# Substitutions in a nanobody designed against a DUF4258 domain

Target, a DUF4258 domain-containing protein from the Terrabacteria group: MQFRYSRHSLERQVLRELPPGMAEVVFSQADNHYYDSLTRALVAVKRMLFQGVERDVALTYLWNVEQEIICITIHPLKDGQKERRVQNERWTPYESESAL

Starting nanobody: QVQLQESGGGLVQPGGSLRLSCAASGSGLRSYIFGWYRQVPGKERELVATILPLGIAEFADSARGRFTISRGNAKNTVYLQMNNLKPEDTAVYYCWSRRFPRGGPETWGQGTQVTVSS

Structure prediction before any mutation:
């Protein structure tokens, strides 16, 4: 599986001092994948330790015609944010297998 | 179902430029990946460029730095701007689309000929 990073994603990783490979971990070990109807992109969410606190961490991603994963943004969610976006149907469940 | 119609092909000298257009029609077009492939007779179609949701553009190595791809929201038209054209860019260029993130068949246009020759 090949991962690529948008220019924006690389800048945010540096600014947030994120561990290398965090996007790949969130993608491959996600609790859920969603389709985001606002961005038309995919979101992988994993509950994990982030700066000493357990948080939902969200990766926004796409894939290209070569079946590479294009990482766009990664950030922790506020408590309840995932549930709100699912409840208001902005985020709908998406199977990661289908995306490949 | 999406329908695609290419235009803008023609004869151009080496070093010249052409702009290809792909008019897309159908519903839900914001959820589609669009791209351009090209084919030289006797060879398989090869990817030239794609435009993903959020306006993310990707290019084959042969096109990177010389071509750009863009999408006009109001017209549902995808453009391929080709600069510094070379004889090896001669091919039939096809507009292509597929629903993102998955589902439905690929859609192809009928093609437009690009010929780069002195």

The site lay mainly on target strands, with hydrophobic Leu42, Leu62, Trp63, Ile70 and Ile72 accompanied by charged Arg4, Arg40 and Glu68. Adjoining loops contributed Thr39, Val65 and Tyr94. The nanobody engaged this surface chiefly through CDR2 and CDR3. Residues are numbered sequentially along each chain, not by an antibody convention.

All structures and binding outcomes described here were predicted, and none was measured. Each round made substitutions in the template, the best design up to that point, and was judged against it.

## Round 1: Thr50Val and Leu52Arg

Together, Thr50Val and Leu52Arg in CDR2 made predicted binding much weaker. Thr50 had rested against target Val65, and Leu52 against target Leu62 and Asn64. The variant could not be placed reliably. A charge beside Leu62 may have been costly, although the two effects were not separated.

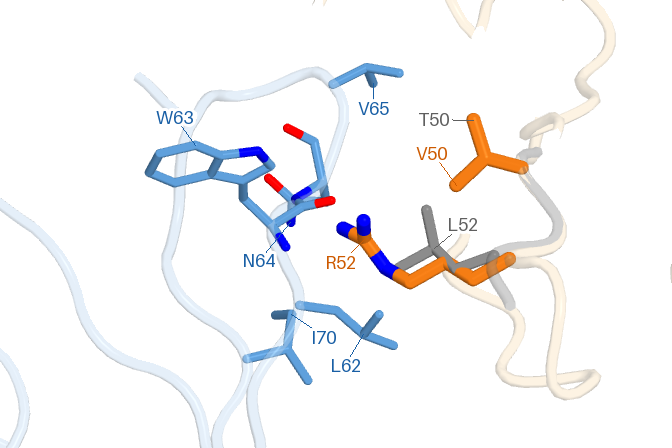
Thr50Val and Leu52Arg overlaid on the template's pose near target Leu62, Asn64 and Val65, with old side chains gray, new ones orange and target residues blue. Here and below, any dashes link polar atoms that lie close in one sampled model; the discussion ignores those that don't recur across predictions.

## Round 2: Pro101Ala

With Pro101Ala in CDR3, predicted binding was far weaker. The proline had nestled against target Tyr35, Leu42 and Tyr94, whereas the variant found no dependable position. Alanine probably supplied too little nonpolar surface or left the loop too flexible.

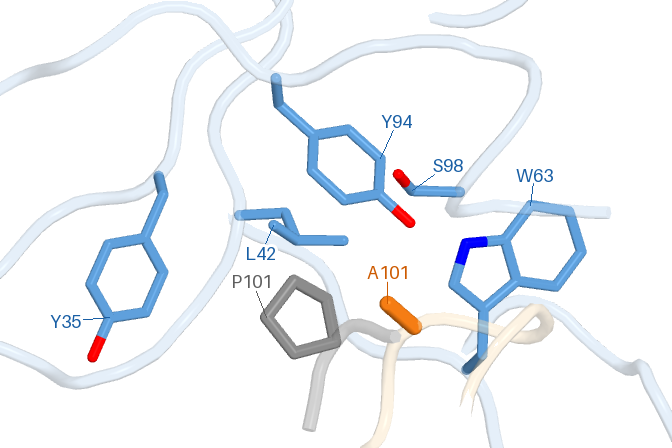
Pro101Ala with target Tyr35, Leu42 and Tyr94.

## Round 3: Leu52Glu and Pro101Arg

Combining Leu52Glu with Pro101Arg greatly weakened predicted binding, and no credible complex emerged. Both substitutions put charges where nonpolar side chains had met the target, at Leu62 and around Leu42 respectively. Either could have been responsible, since shielding a charge from water is expensive.

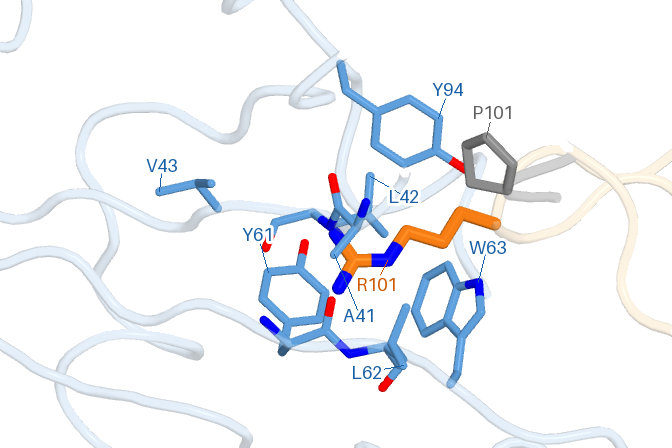
Pro101Arg overlaid on the template's pose near target Leu42, Trp63 and Tyr94.

## Round 4: Ile33Val

Ile33Val in CDR1 gave much weaker predicted binding and an uncertain orientation. Ile33 had no consistent contact with the target, so the interface offered no explanation. It may have supported the nanobody's own loops.

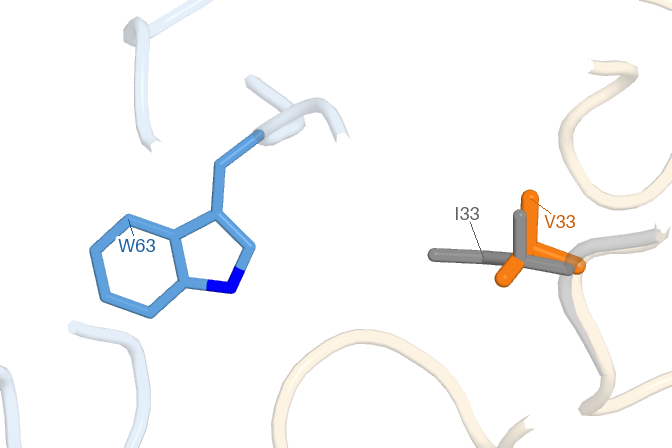
Ile33Val overlaid on the template's pose near target Trp63.

## Round 5: Leu54Pro and Arg102Ile

Predicted binding became far weaker with Leu54Pro and Arg102Ile. Leu54 in CDR2 had leaned on target Thr39, while Arg102 in CDR3 only grazed target Tyr94. Proline might have distorted CDR2, but with paired substitutions and no trustworthy model the cause remained open.

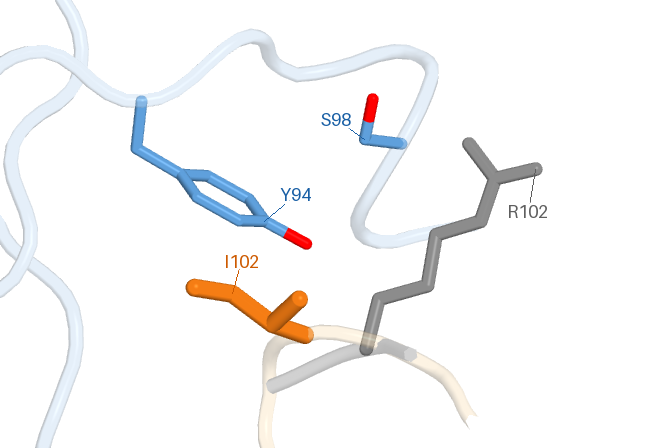
Arg102Ile overlaid on the template's pose near target Tyr94 and Ser98.

## Round 6: Pro53Ser

Pro53Ser alone sharply weakened predicted binding, leaving the complex poorly defined. The CDR2 proline had lain against target Arg40 and Leu62. Small, polar serine presumably reproduced neither the ring's fit nor its restraint on the backbone.

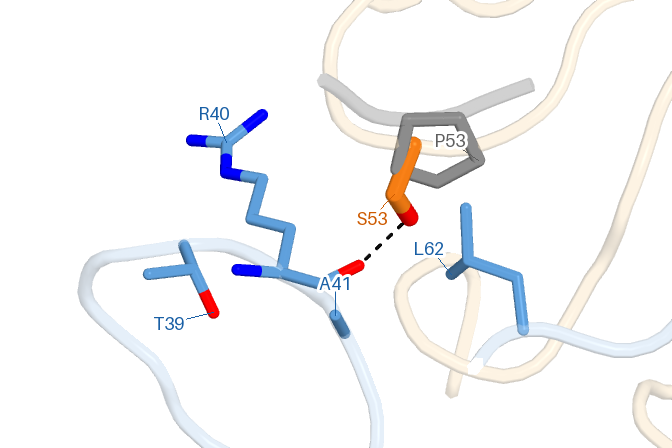
Pro53Ser with target Arg40 and Leu62.

## Round 7: Ser31Trp and Pro53Met

The pairing of Ser31Trp and Pro53Met also left predicted binding much weaker, without a reliable arrangement. Ser31 in CDR1 had just brushed target Tyr35. Tryptophan added considerable bulk there, while methionine kept position 53 nonpolar but lacked the ring. Either change might have disturbed the fit.

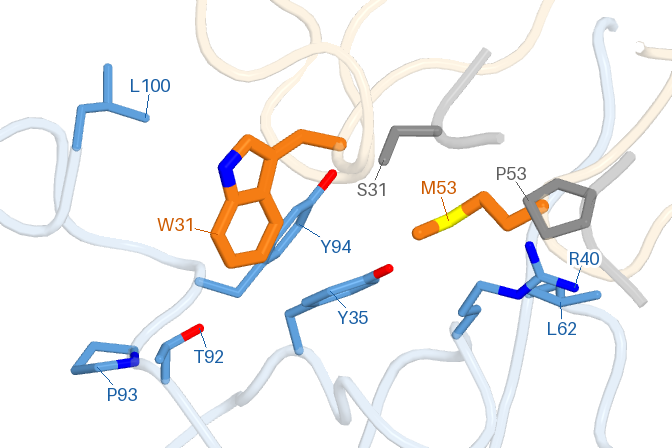
Ser31Trp and Pro53Met with target Tyr35, Arg40 and Leu62.

## Round 8: Ser31Asn

Ser31Asn by itself produced far weaker predicted binding, and the nanobody's placement was unresolved. Serine's faint contact with target Tyr35 hardly explained so large an effect. The position may have had little room for anything bigger.

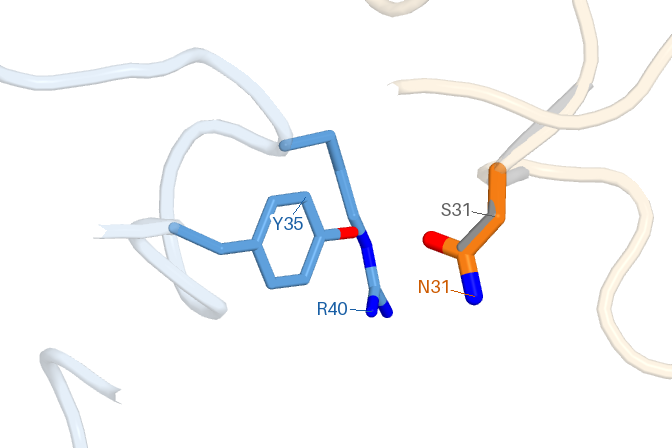
Ser31Asn overlaid on the template's pose near target Tyr35 and Arg40.

## Round 9: Thr50Leu and Glu58His

With Thr50Leu and Glu58His, predicted binding was considerably weaker, and no convincing complex formed. Glu58 in CDR2 had made a salt bridge to target Arg4, hydrogen-bonded to Asn64 and lain against Ile70, despite the nearby negative charge of Glu68. Histidine could not supply that salt bridge, though leucine may also have crowded target Val65.

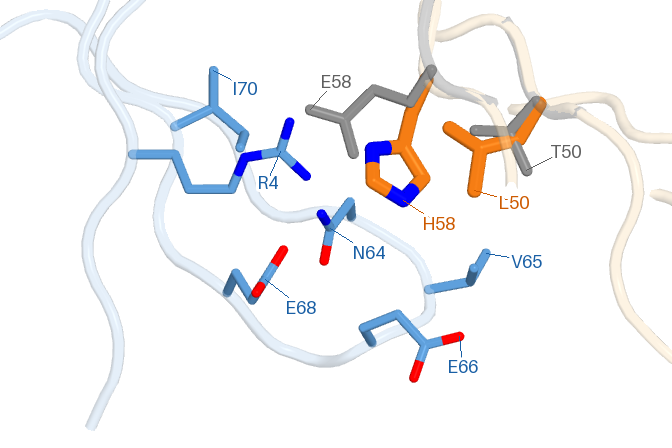
Thr50Leu and Glu58His overlaid on the template's pose near target Arg4, Asn64 and Val65.

## Round 10: Phe100Tyr

Phe100Tyr in CDR3 made predicted binding much stronger, and the variant became the template. Phenylalanine had contacted target Leu42, Leu62 and Trp63. Tyrosine gave up Leu42, kept the others and added a hydrogen bond to the Trp63 backbone. Its hydroxyl probably anchored the ring by pairing with a polar group amid nonpolar side chains. Elsewhere, nanobody Arg30 gained a backbone hydrogen bond to target Arg40, and nanobody Arg98 settled against target Leu100.

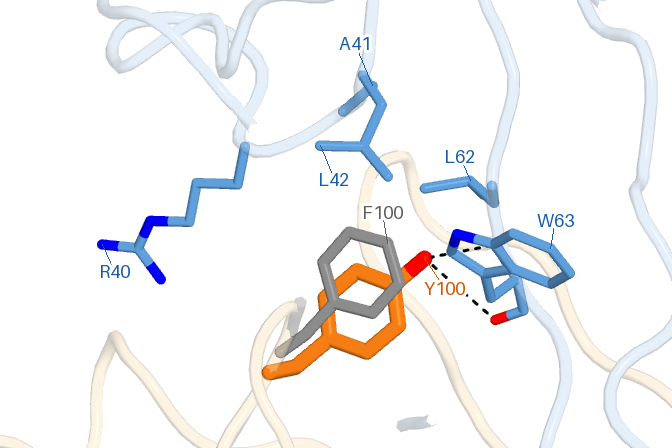
Phe100Tyr with target Leu42, Leu62 and Trp63.

## Round 11: Arg30Leu and Arg98Met

Predicted binding was stronger with Arg30Leu and Arg98Met, and both were carried forward. In CDR1, Leu30 preserved the packing and backbone hydrogen bond with target Arg40 while removing a neighbouring positive charge. In CDR3, Met98 lay against target Trp63, whereas arginine had touched target Leu100. Nanobody Pro101 also gained a backbone hydrogen bond to Trp63. Reduced repulsion and better nonpolar packing were both plausible causes.

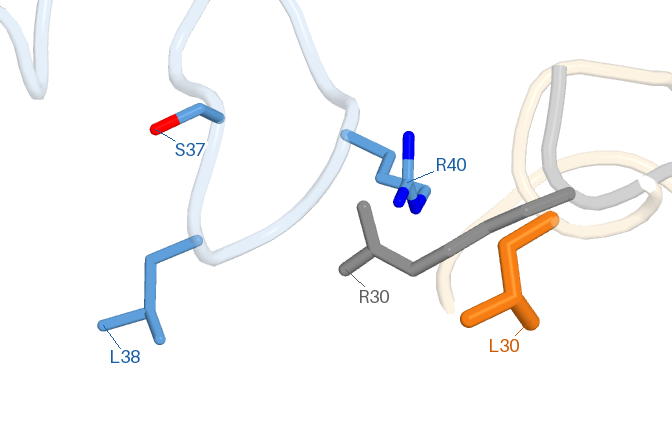
Arg30Leu with target Ser37, Leu38 and Arg40.

## Round 12: Leu30Asp and Ile56Leu

Leu30Asp with Ile56Leu led to much weaker predicted binding. Asp30 retained the backbone hydrogen bond to target Arg40 but lost the packing and formed no salt bridge, despite its opposite charge. In CDR2, Leu56 still met target Leu62 but exchanged Ile72 for Ile70. These changes apparently outweighed any relief from nanobody Arg64 no longer lying near target Arg4.

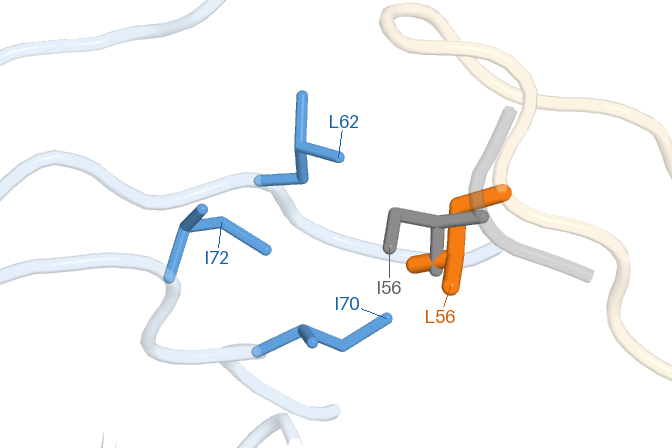
Ile56Leu with target Leu62, Ile70 and Ile72.

## Round 13: Leu52Ile

The isomeric substitution Leu52Ile left predicted binding far weaker. Isoleucine kept contact with target Leu62 but not Asn64. Nanobody Ile56 came away from target Leu62 and Ile72, and framework Leu47 from target Val65, although nanobody Leu54 reached Leu62. Branching closer to the backbone seemingly shifted CDR2, suggesting that shape mattered as well as hydrophobicity.

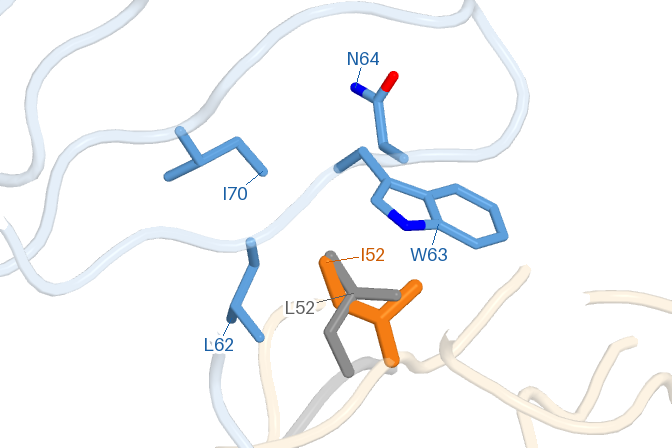
Leu52Ile with target Leu62, Asn64 and Ile70.

## Round 14: Leu30Tyr and Tyr100Leu

Introducing Leu30Tyr and Tyr100Leu weakened predicted binding markedly, and the model gave no secure placement. Leucine lacked the ring and hydroxyl with which Tyr100 had engaged target Leu62 and Trp63. That loss was a likely cause, but a bulkier residue beside target Arg40 could have contributed.

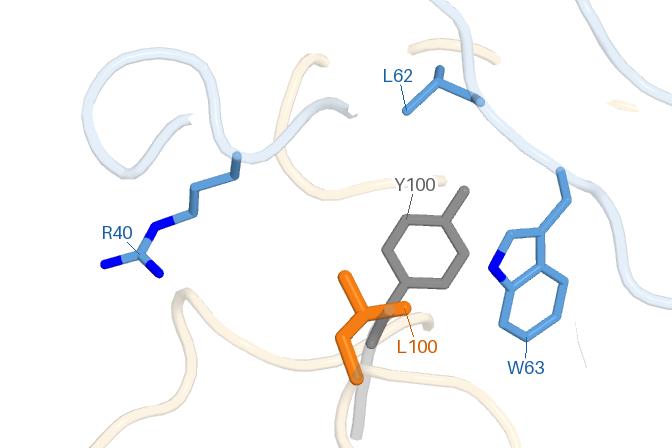
Tyr100Leu overlaid on the template's pose near target Leu62 and Trp63.

## Round 15: Ser31Glu and Arg102Gly

Much weaker predicted binding followed Ser31Glu and Arg102Gly, with the orientation again in doubt. The original residues had only skimmed target Arg40 and Ser98, respectively, so lost contacts explained little. Glutamate may have been too large, or glycine may have loosened CDR3.

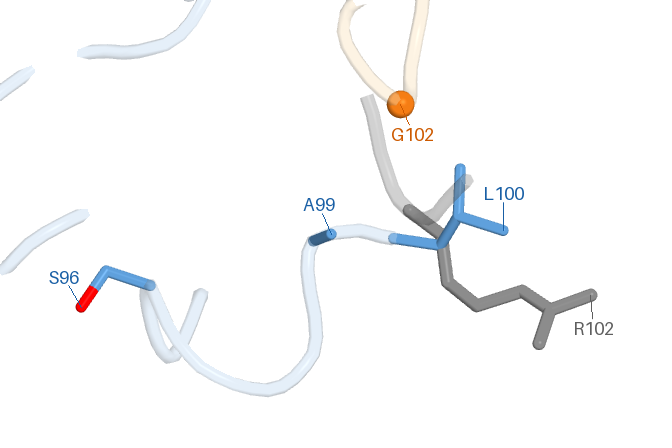
Arg102Gly with target Ser96, Ala99 and Leu100.

## Round 16: Leu30Arg and Glu58Asn

Under Leu30Arg and Glu58Asn, predicted binding was far weaker. Arg30 restored the like charge beside target Arg40, without the packing or backbone hydrogen bond. Asn58 offered target Arg4 a hydrogen bond in place of the salt bridge, left Ile70 and merely rested against Asn64. Nanobody Thr50 took over hydrogen bonding to Asn64 but left Val65, while nanobody Leu52 and Leu54 lost target Asn64 and Ile72, respectively. Poorer charge matching at either position could have driven this rearrangement.

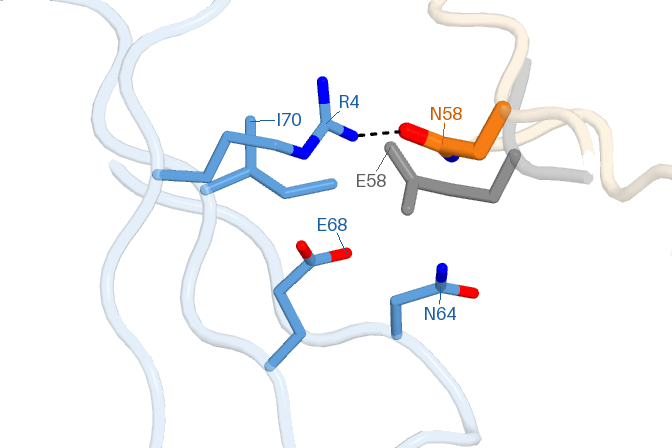
Glu58Asn with target Arg4, Asn64, Glu68 and Ile70.

## The resulting design

The best design came from round 11 and carried Arg30Leu, Arg98Met and Phe100Tyr. Its interface was modelled with confidence, and its predicted binding was much stronger than that of the starting nanobody.

Final sequence: QVQLQESGGGLVQPGGSLRLSCAASGSGLLSYIFGWYRQVPGKERELVATILPLGIAEFADSARGRFTISRGNAKNTVYLQMNNLKPEDTAVYYCWSMRYPRGGPETWGQGTQVTVSS

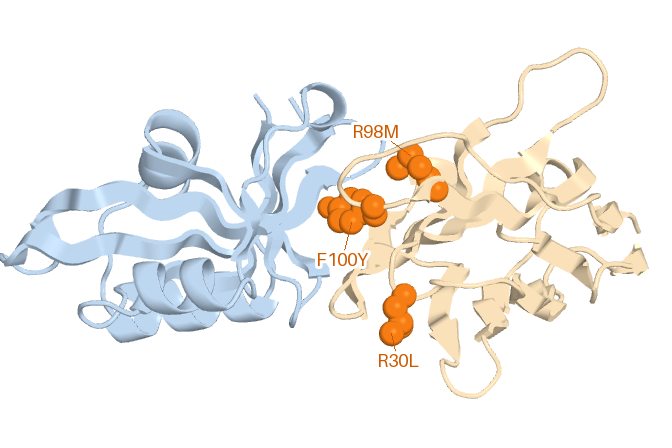
The final complex, with the target pale blue, the nanobody pale orange and side chains differing from the start as orange spheres.

## What the target asks of a binder

The predictions favored closely fitted nonpolar side chains around target Leu62 and Trp63, secured by specific polar bonds. Single substitutions gave the clearest evidence: nanobody position 100 preferred a tyrosine able to bond to the Trp63 backbone, position 52 preferred leucine to its isomer, and positions 53 and 101 preferred proline. Ser31 and Ile33 were also best retained, despite little direct contact.

Paired substitutions gave more tentative support to Leu30 against target Arg40, Met98 against Trp63, Ile56 against Leu62 and Ile72, and a negatively charged Glu58 facing Arg4. Thr50, with Leu47 and Trp96, covered target Val65, while Leu54 met Thr39 and Ile72.

The models argued against charges on the hydrophobic contacts, a charge of either sign at position 30, enlargement of Ser31 and loss of either interface proline. Even chemically conservative substitutions could greatly weaken predicted binding at this site.